Editing an antibody against a Nitrosomonas prophage regulatory protein

The surface this antibody covered lay in the C-terminal half of a prophage regulatory protein from Nitrosomonas: the end of one helix, a short loop, and one face of the following helix. Small residues and a tyrosine clustered around the loop, while the second helix presented both acidic and basic side chains. All structures and binding outcomes here were computed from modelled interfaces, and none was measured.

The target sequence, possibly one domain of the protein, was: MQEISFKKKPAVLEQTSFSHANLYLRIRKGKFPHPVKIGSSSVWIDSEVNTVCRAMAAGYTDDQLKELVAKLEADRKNVVQ

The starting antibody Fv was: VH: EVKLLESGPGLVAPSESLSITCTISGFYSKYDSYSWIRQPPGKGLEWLGVIRSKGRTSFNSLFKSRLSITRDNSKSQVFLEMDSLQTDDTAMYYCAKLTPITDMDYWGQGTSVTVSS VL: EIVMTQSPKFMSTSIGDRVNITCKATQNVGSLLTWYQQKPGQSPQALIFLASQRATGVPARFTGSGSGTDFTLTINNVKSEDLADYFCLQLRNFPYTFGSGTKLEIK

The two are predicted to dock like this:
Amino acid sequence: MQEISFKKKPAVLEQTSFSHANLYLRIRKGKFPHPVKIGSSSVWIDSEVNTVCRAMAAGYTDDQLKELVAKLEADRKNVVQ
Amino acid sequence: EVKLLESGPGLVAPSESLSITCTISGFYSKYDSYSWIRQPPGKGLEWLGVIRSKGRTSFNSLFKSRLSITRDNSKSQVFLEMDSLQTDDTAMYYCAKLTPITDMDYWGQGTSVTVSS
Amino acid sequence: EIVMTQSPKFMSTSIGDRVNITCKATQNVGSLLTWYQQKPGQSPQALIFLASQRATGVPARFTGSGSGTDFTLTINNVKSEDLADYFCLQLRNFPYTFGSGTKLEIK
Repeated sequence: MQEISFKKKPAVLEQTSFSHANLYLRIRKGKFPHPVKIGSSSVWIDSEVNTVCRAMAAGYTDDQLKELVAKLEADRKNVVQ
Repeated sequence: EVKLLESGPGLVAPSESLSITCTISGFYSKYDSYSWIRQPPGKGLEWLGVIRSKGRTSFNSLFKSRLSITRDNSKSQVFLEMDSLQTDDTAMYYCAKLTPITDMDYWGQGTSVTVSS
Repeated sequence: EIVMTQSPKFMSTSIGDRVNITCKATQNVGSLLTWYQQKPGQSPQALIFLASQRATGVPARFTGSGSGTDFTLTINNVKSEDLADYFCLQLRNFPYTFGSGTKLEIK
């Protein structure tokens, strides 16, 4: 059983080597997961960030990344259940 | 876990159509992609096509003119239709959930289709 | 379309030997290559995903290497239960394409 954990924007930027602008551009284009709001904070699900980084390193195309991200975000409902 | 089960006609006459149902049990998501693959007796694997979210499809060009793949998300089912079967279409037909970056590939047990007059 | 050239087509080996099976892609597939084992009468089962990552439950004597266009599956210390067909599959571009397969026999 995998535990869910979160990371804040500075850790996401460090892990991906994205600029702030590039991170949000990729989110807008569907190539990176949206953060989750916890109170006033925006955080990213650690496993989702790791999965997308692994996919980019593996050579995913843009179309593959968009499908992966859509799947990851949809699966958030199943994590609760 | 995810389990896939193919159900097909077994025997088909030449020039007729094939229809196979893949039923997915366990976790089913309308965002998952499902592939069809076949294996003629004693030969290698041939990827036939995929259905993705929202019913989008891609096909092996060698079979594209004869294939249709559809899904029914409410029944957790994916369907393969193939027209104009000939004897060299005799094969084991599989549905599979292929996942490129994890070890969570799922294959059905396959259903045997024989095309014989 | 990306063609996967797999070799050898057939190999006969002894228990305890080391076996190398190769796949070569006509285009860069990154690390998006899965190795399958298919035992007689069974569906294919994933051995190695992402070119080098062993699937759950796969013995350490199976290893995968390579990236881009050249990939190798290595079976160390071959055992009788390794009698099977082995296939590579590229998962970067549609149509997904299999290698032609390698039949491994154990003497």

Numbering runs sequentially along each chain. Antibody residues are labelled heavy-chain or light-chain, and unlabelled residues belong to the target. At the start, the light chain and CDR-H3 gathered around Ala58, Gly59 and Tyr60, while CDR-H1 and CDR-H2 followed the helix from Glu67 to Asn78. A script chose the edits, applying each set to the running best.

The first design combined heavy-chain Ile101→Leu, light-chain Gly30→Asp and light-chain Leu91→Pro, which lowered predicted binding sharply. Heavy-chain Ile101 in CDR-H3 had rested against Ala55 and Tyr60, light-chain Gly30 had grazed Ala58, and the backbone of light-chain Leu91 had hydrogen-bonded to Gln64. The variant could not be placed reliably on the target. Proline may have distorted CDR-L3, but the three effects could not be separated.

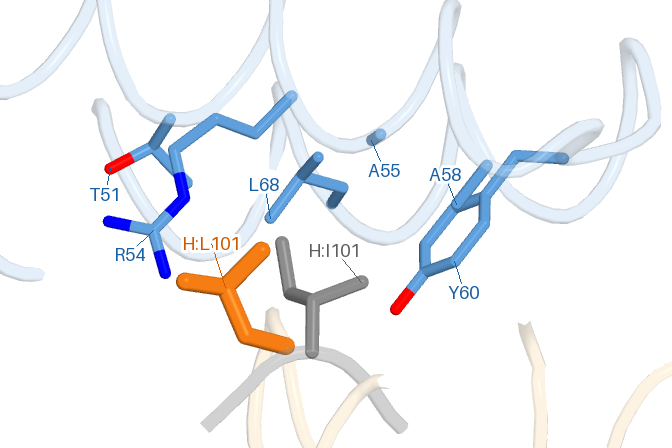
Heavy-chain Ile101→Leu is shown near Ala55 and Tyr60, with the old side chain gray, the new one orange and target residues blue. Dashes in these pictures mark polar contacts in a single prediction; the text counts only contacts that most of the models share.

For predicted binding, heavy-chain Phe27→Ala was strongly detrimental. The CDR-H1 ring had lain against Asn78 at the far end of the site. Alanine lacks that reach, but with no dependable pose for the variant, the loss could not be traced to that contact.

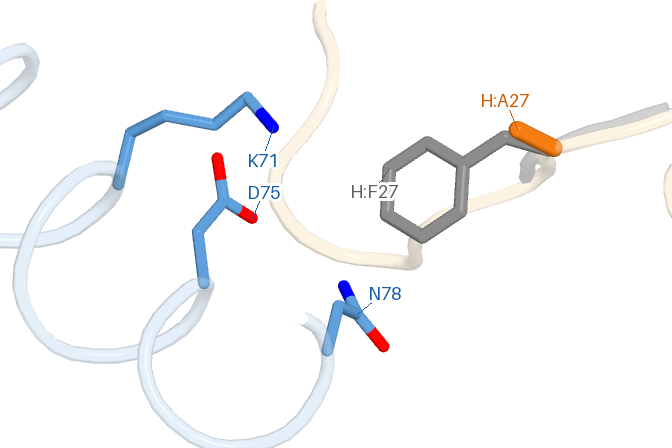
Heavy-chain Phe27→Ala is laid onto the earlier design's pose, beside Lys71, Asp75 and Asn78.

Heavy-chain Ile101→Trp greatly weakened predicted binding. Again the binding mode was uncertain. An indole may simply have been too large for the space isoleucine had occupied against Ala55 and Tyr60.

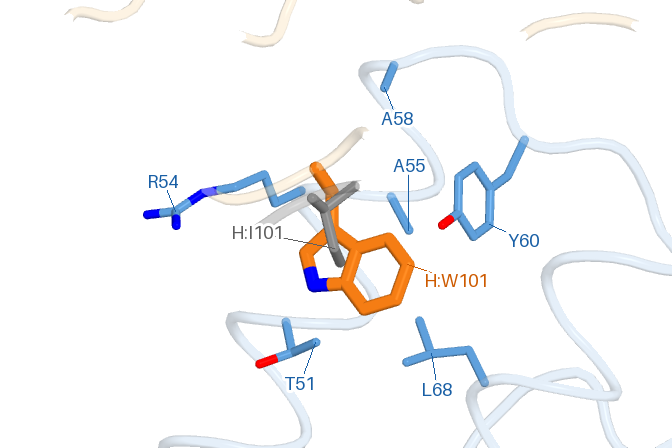
Heavy-chain Ile101→Trp is shown with Arg54, Ala55 and Tyr60.

The light-chain Gln53→Glu variant was set against the running best, still the starting antibody, and its computed binding was superior. Neither residue at this CDR-L2 position touched the target consistently, and light-chain Leu50 lost its packing against Arg54, so the contacts did not explain the gain. A longer-range attraction to Arg54 was one possibility. This design became the running best.

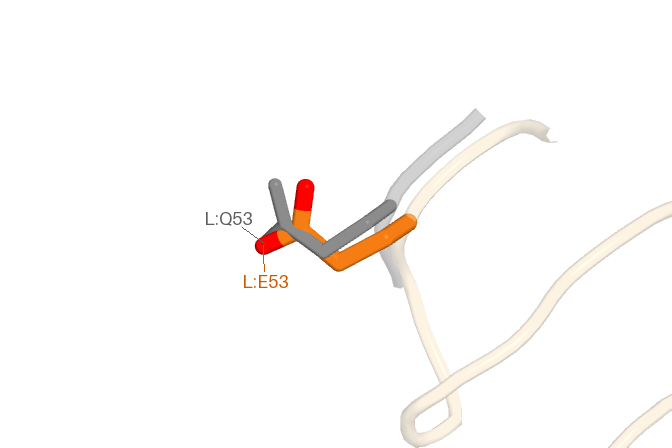
Light-chain Gln53→Glu is shown with no target residue close enough to draw.

Next, heavy-chain Ile101→Leu on its own raised predicted binding. On this background, both residues packed against Ala55 and Tyr60 and made a backbone hydrogen bond to Arg54. Leucine branches one carbon farther from the backbone and presumably fitted the same hydrophobic patch more comfortably. The edit was kept, and its result suggested that the first design had suffered from its light-chain edits, although the background also differed.

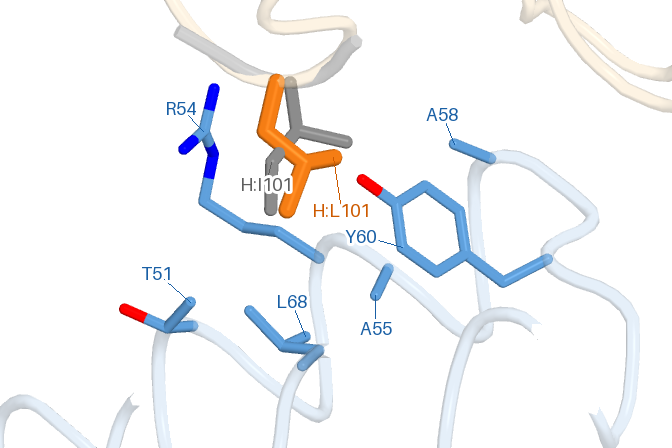
Heavy-chain Ile101→Leu is shown among Thr51, Arg54, Ala55 and Tyr60.

Light-chain Ser31→Lys was about neutral for modelled binding. This CDR-L1 position held Ala58 through a hydrogen bond between the two backbones, which can survive a change of side chain. Lysine preserved the bond and added packing on Ala58 without a clear benefit, so the running best stood.

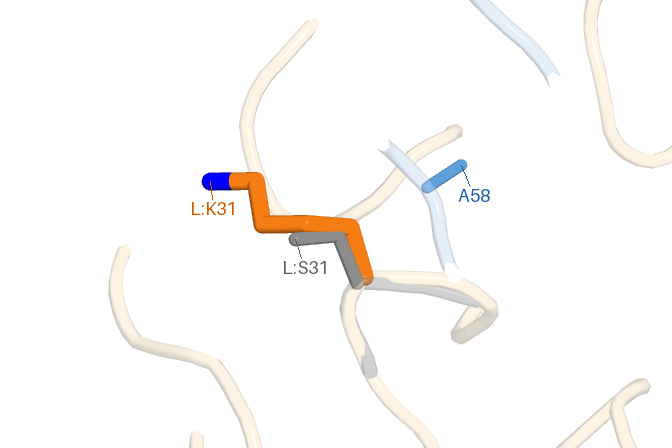
Light-chain Ser31→Lys is shown beside Ala58.

Together, heavy-chain Ser29→His, light-chain Ser31→Ala and light-chain Phe49→Trp weakened predicted binding. In CDR-H1, the histidine packed on Lys71, which serine had only brushed, and hydrogen-bonded to Asp75. The alanine kept the backbone bond to Ala58, and the framework tryptophan stayed as marginal to Arg54 as phenylalanine had been. However, heavy-chain Lys97 now lay close to Lys71, and repulsion may have outweighed the new contacts. None of these edits was kept.

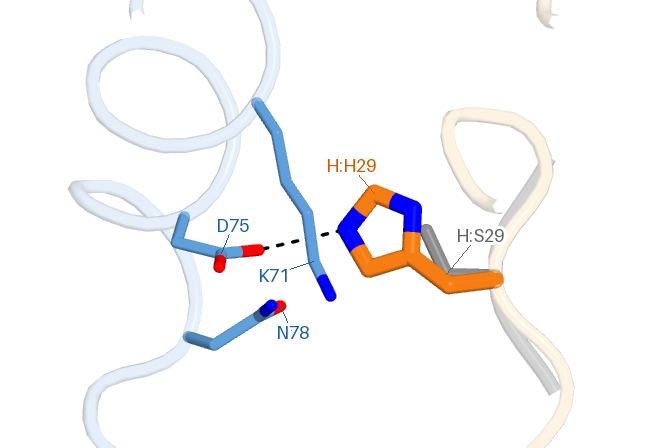
Heavy-chain Ser29→His is shown with Lys71, Asp75 and Asn78.

A design with light-chain Gly30→Ala, Ser31→Lys and Phe94→Tyr was compared with the running best, and its predicted binding was superior. The alanine packed on Gly59, where the original glycine had only grazed Ala58, while light-chain Leu32 gave up its own Gly59 contact. The lysine again bonded to and packed on Ala58, and the tyrosine in CDR-L3 just reached Glu67, a contact phenylalanine had lacked. Since lysine alone had been neutral, the gain probably came from the other edits or the combination, perhaps through a closer fit around the target loop. All three were carried forward.

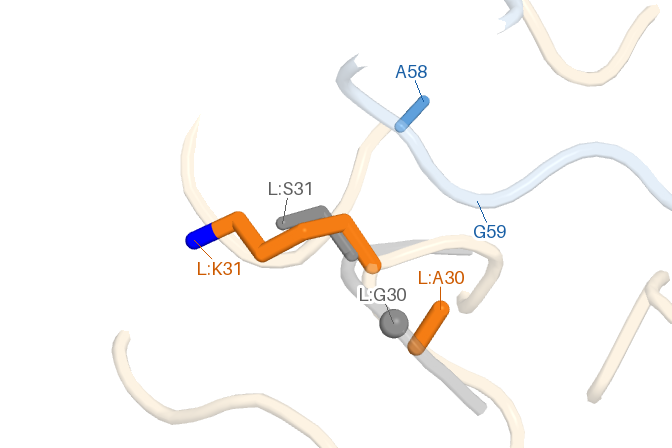
Light-chain Ser31→Lys and Gly30→Ala are shown with Ala58 and Gly59.

Tried on this new background, heavy-chain Phe27→Ala kept predicted binding about steady. The Asn78 contact disappeared with nothing in its place. Given the earlier large loss from the same edit, the ring's importance seemed to depend on the rest of the antibody, and the improved interface may have needed it less. The running best retained phenylalanine.

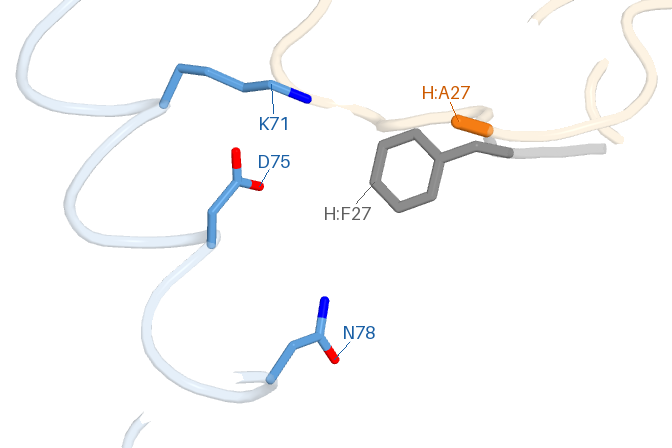
Heavy-chain Phe27→Ala is shown near Lys71, Asp75 and Asn78.

The combination of heavy-chain Arg52→Tyr, heavy-chain Pro100→Arg and light-chain Asn93→Lys was highly detrimental to computed binding. In CDR-H2, tyrosine kept the arginine's packing on Glu67 but could not replace its salt bridge to Asp63. In CDR-H3, the new arginine only skimmed Tyr60, where proline had packed, and the light-chain lysine lost a faint contact with Thr61. Heavy-chain Leu101 also lost Arg54 and Ala55, and heavy-chain Tyr31 lost Lys71. New contacts, including a salt bridge from heavy-chain Arg56 to Asp63, apparently could not compensate, and the design was dropped.

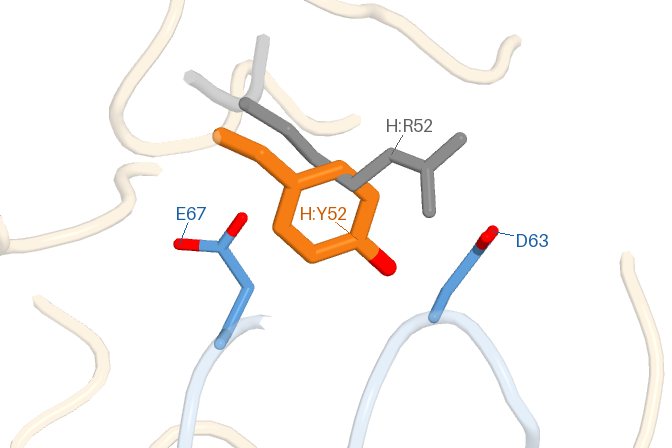
Heavy-chain Arg52→Tyr is shown with Asp63 and Glu67, with the old binder laid onto the new pose.

Heavy-chain Leu101→Val weakened predicted binding. Valine kept leucine's contacts, added packing on Arg54 and a backbone hydrogen bond to Tyr60, and light-chain Leu50 settled against Ala58. The longer list of contacts did not explain the loss. Valine, shorter than leucine and β-branched like isoleucine, may have filled the patch less well. Leucine stayed.

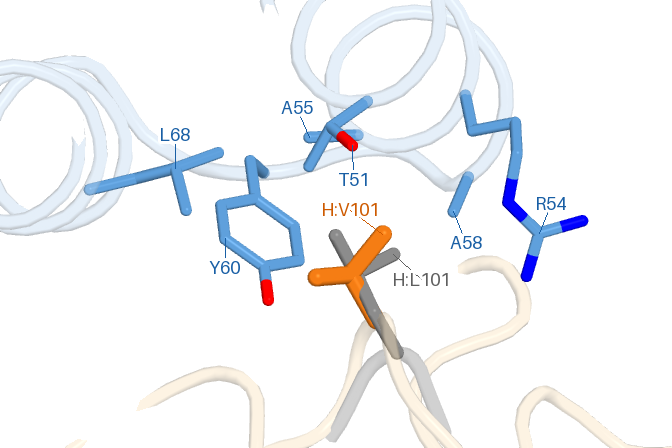
Heavy-chain Leu101→Val is shown with Arg54, Ala55 and Tyr60.

The heavy-chain Asp32→Trp variant proved far inferior to the running best in modelled binding. The CDR-H1 aspartate had formed a salt bridge with Lys71. Tryptophan instead packed on Glu67 and Lys71 and hydrogen-bonded to the Glu67 backbone, and the pose shifted. Heavy-chain Phe27 took over the Lys71 and Ala74 contacts from heavy-chain Tyr31, and heavy-chain Leu101 lost its bond to Arg54. Replacing a compact counter-charge with a bulky ring probably disturbed the fit across the site, and the edit was discarded.

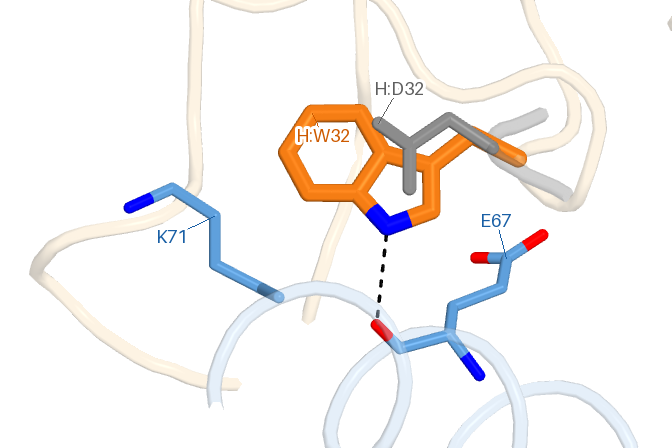
Heavy-chain Asp32→Trp is shown with Glu67 and Lys71, with the old binder laid onto the new pose.

Heavy-chain Tyr31→Leu, heavy-chain Arg56→Ser and light-chain Leu50→Phe together lowered predicted binding steeply. Tyrosine had spanned Lys71 and Ala74, one helical turn apart, whereas leucine reached only Lys71. Neither residue at heavy-chain position 56 made a lasting contact. The phenylalanine packed on Ala58, which its predecessor had just grazed, but the antibody lost the backbone bond to Arg54 and light-chain packing on Gly59 and Thr61. Either the reduced helix coverage or crowding near the loop could have been responsible, and the running best was unchanged.

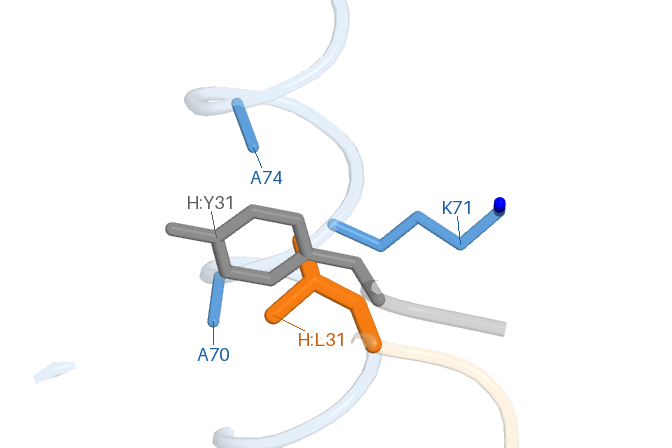
Heavy-chain Tyr31→Leu is shown with Ala70, Lys71 and Ala74.

For predicted binding, heavy-chain Leu98→Tyr and Leu101→Ile with light-chain Leu32→Ala were severely detrimental. Heavy-chain position 98 made no consistent contact either way. Isoleucine touched more residues, adding Thr51 and Leu68, but lost the backbone bond to Arg54. Light-chain Leu32 had packed on Ala58 and Tyr60, whereas alanine hardly reached Ala58, and its CDR-L1 neighbours lost their hold on Ala58 and Gly59. That suggested the leucine helped seat CDR-L1, though its removal was never tested alone. The design was set aside.

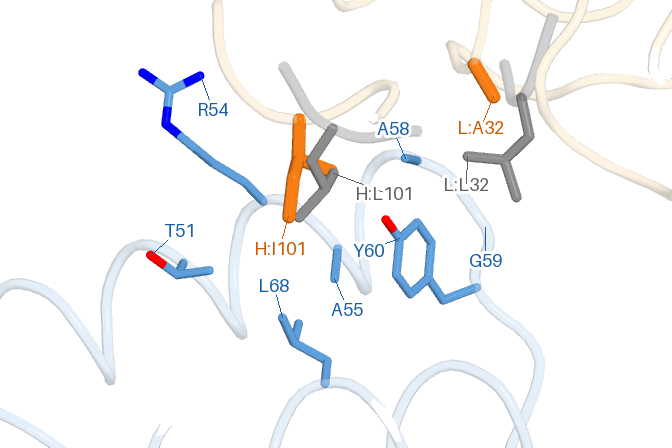
Heavy-chain Leu101→Ile and light-chain Leu32→Ala are shown with Arg54, Ala55, Ala58, Gly59 and Tyr60.

Heavy-chain Leu101→Asp greatly weakened predicted binding. Aspartate lost the Ala55 packing and the backbone bond, keeping only glancing contact with Arg54 and Tyr60, and light-chain Arg92 no longer packed on Thr61. Despite the nearby Arg54, no salt bridge formed, and a carboxylate was probably too costly to place against this hydrophobic patch. It was not retained.

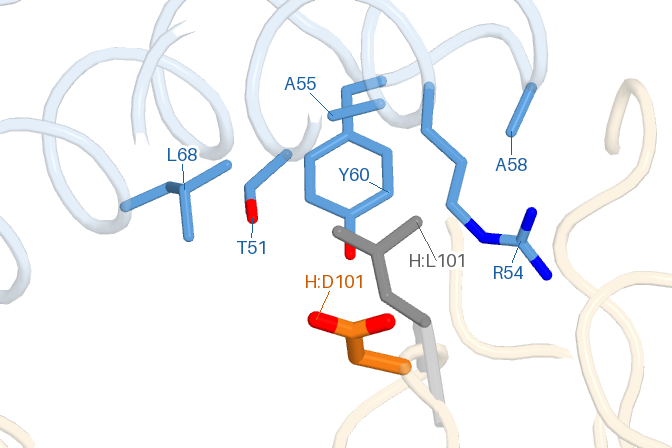
Heavy-chain Leu101→Asp is shown with Arg54, Ala55 and Tyr60.

The best design overall therefore carried heavy-chain Ile101→Leu and light-chain Gly30→Ala, Ser31→Lys, Gln53→Glu and Phe94→Tyr. Its predicted binding was far better than that of the starting antibody, and its interface was modelled with confidence.

The final sequence was: VH: EVKLLESGPGLVAPSESLSITCTISGFYSKYDSYSWIRQPPGKGLEWLGVIRSKGRTSFNSLFKSRLSITRDNSKSQVFLEMDSLQTDDTAMYYCAKLTPLTDMDYWGQGTSVTVSS VL: EIVMTQSPKFMSTSIGDRVNITCKATQNVAKLLTWYQQKPGQSPQALIFLASERATGVPARFTGSGSGTDFTLTINNVKSEDLADYFCLQLRNYPYTFGSGTKLEIK

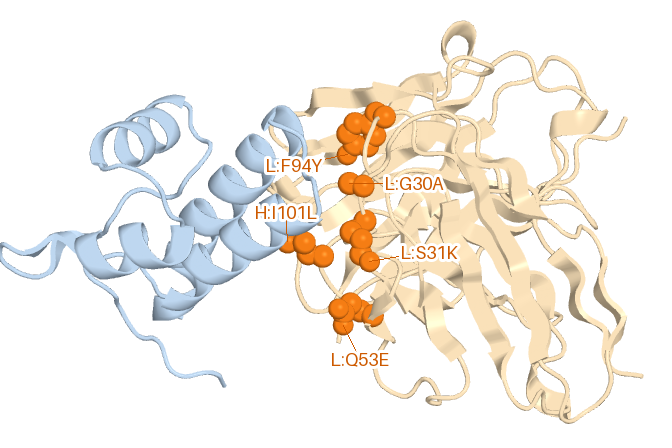
The whole final complex is shown with the target pale blue, the binder pale orange and side chains that differ from the start as orange spheres.

The predictions favored a medium-sized aliphatic side chain against Ala55 and Tyr60. At heavy-chain position 101, leucine outperformed isoleucine and valine, while tryptophan and aspartate fared very badly. The best design surrounded the target loop with heavy-chain Pro100 and light-chain Ala30 and Leu32, and added backbone hydrogen bonds from light-chain Lys31 to Ala58 and from light-chain Leu91 and Arg92 to Gln64. Light-chain Glu53 was favored too, without direct contact.

Along the second helix, the predictions favored matched charges, most clearly heavy-chain Asp32 opposite Lys71. Heavy-chain Arg52 opposite Asp63 and the ring of heavy-chain Tyr31 over Lys71 and Ala74 also looked worth keeping, although they were changed only in combinations. The modelled results argued against bulky rings at heavy-chain positions 32 and 101, charge on the hydrophobic patch, and edits that gained local contacts while loosening the hold on the target loop.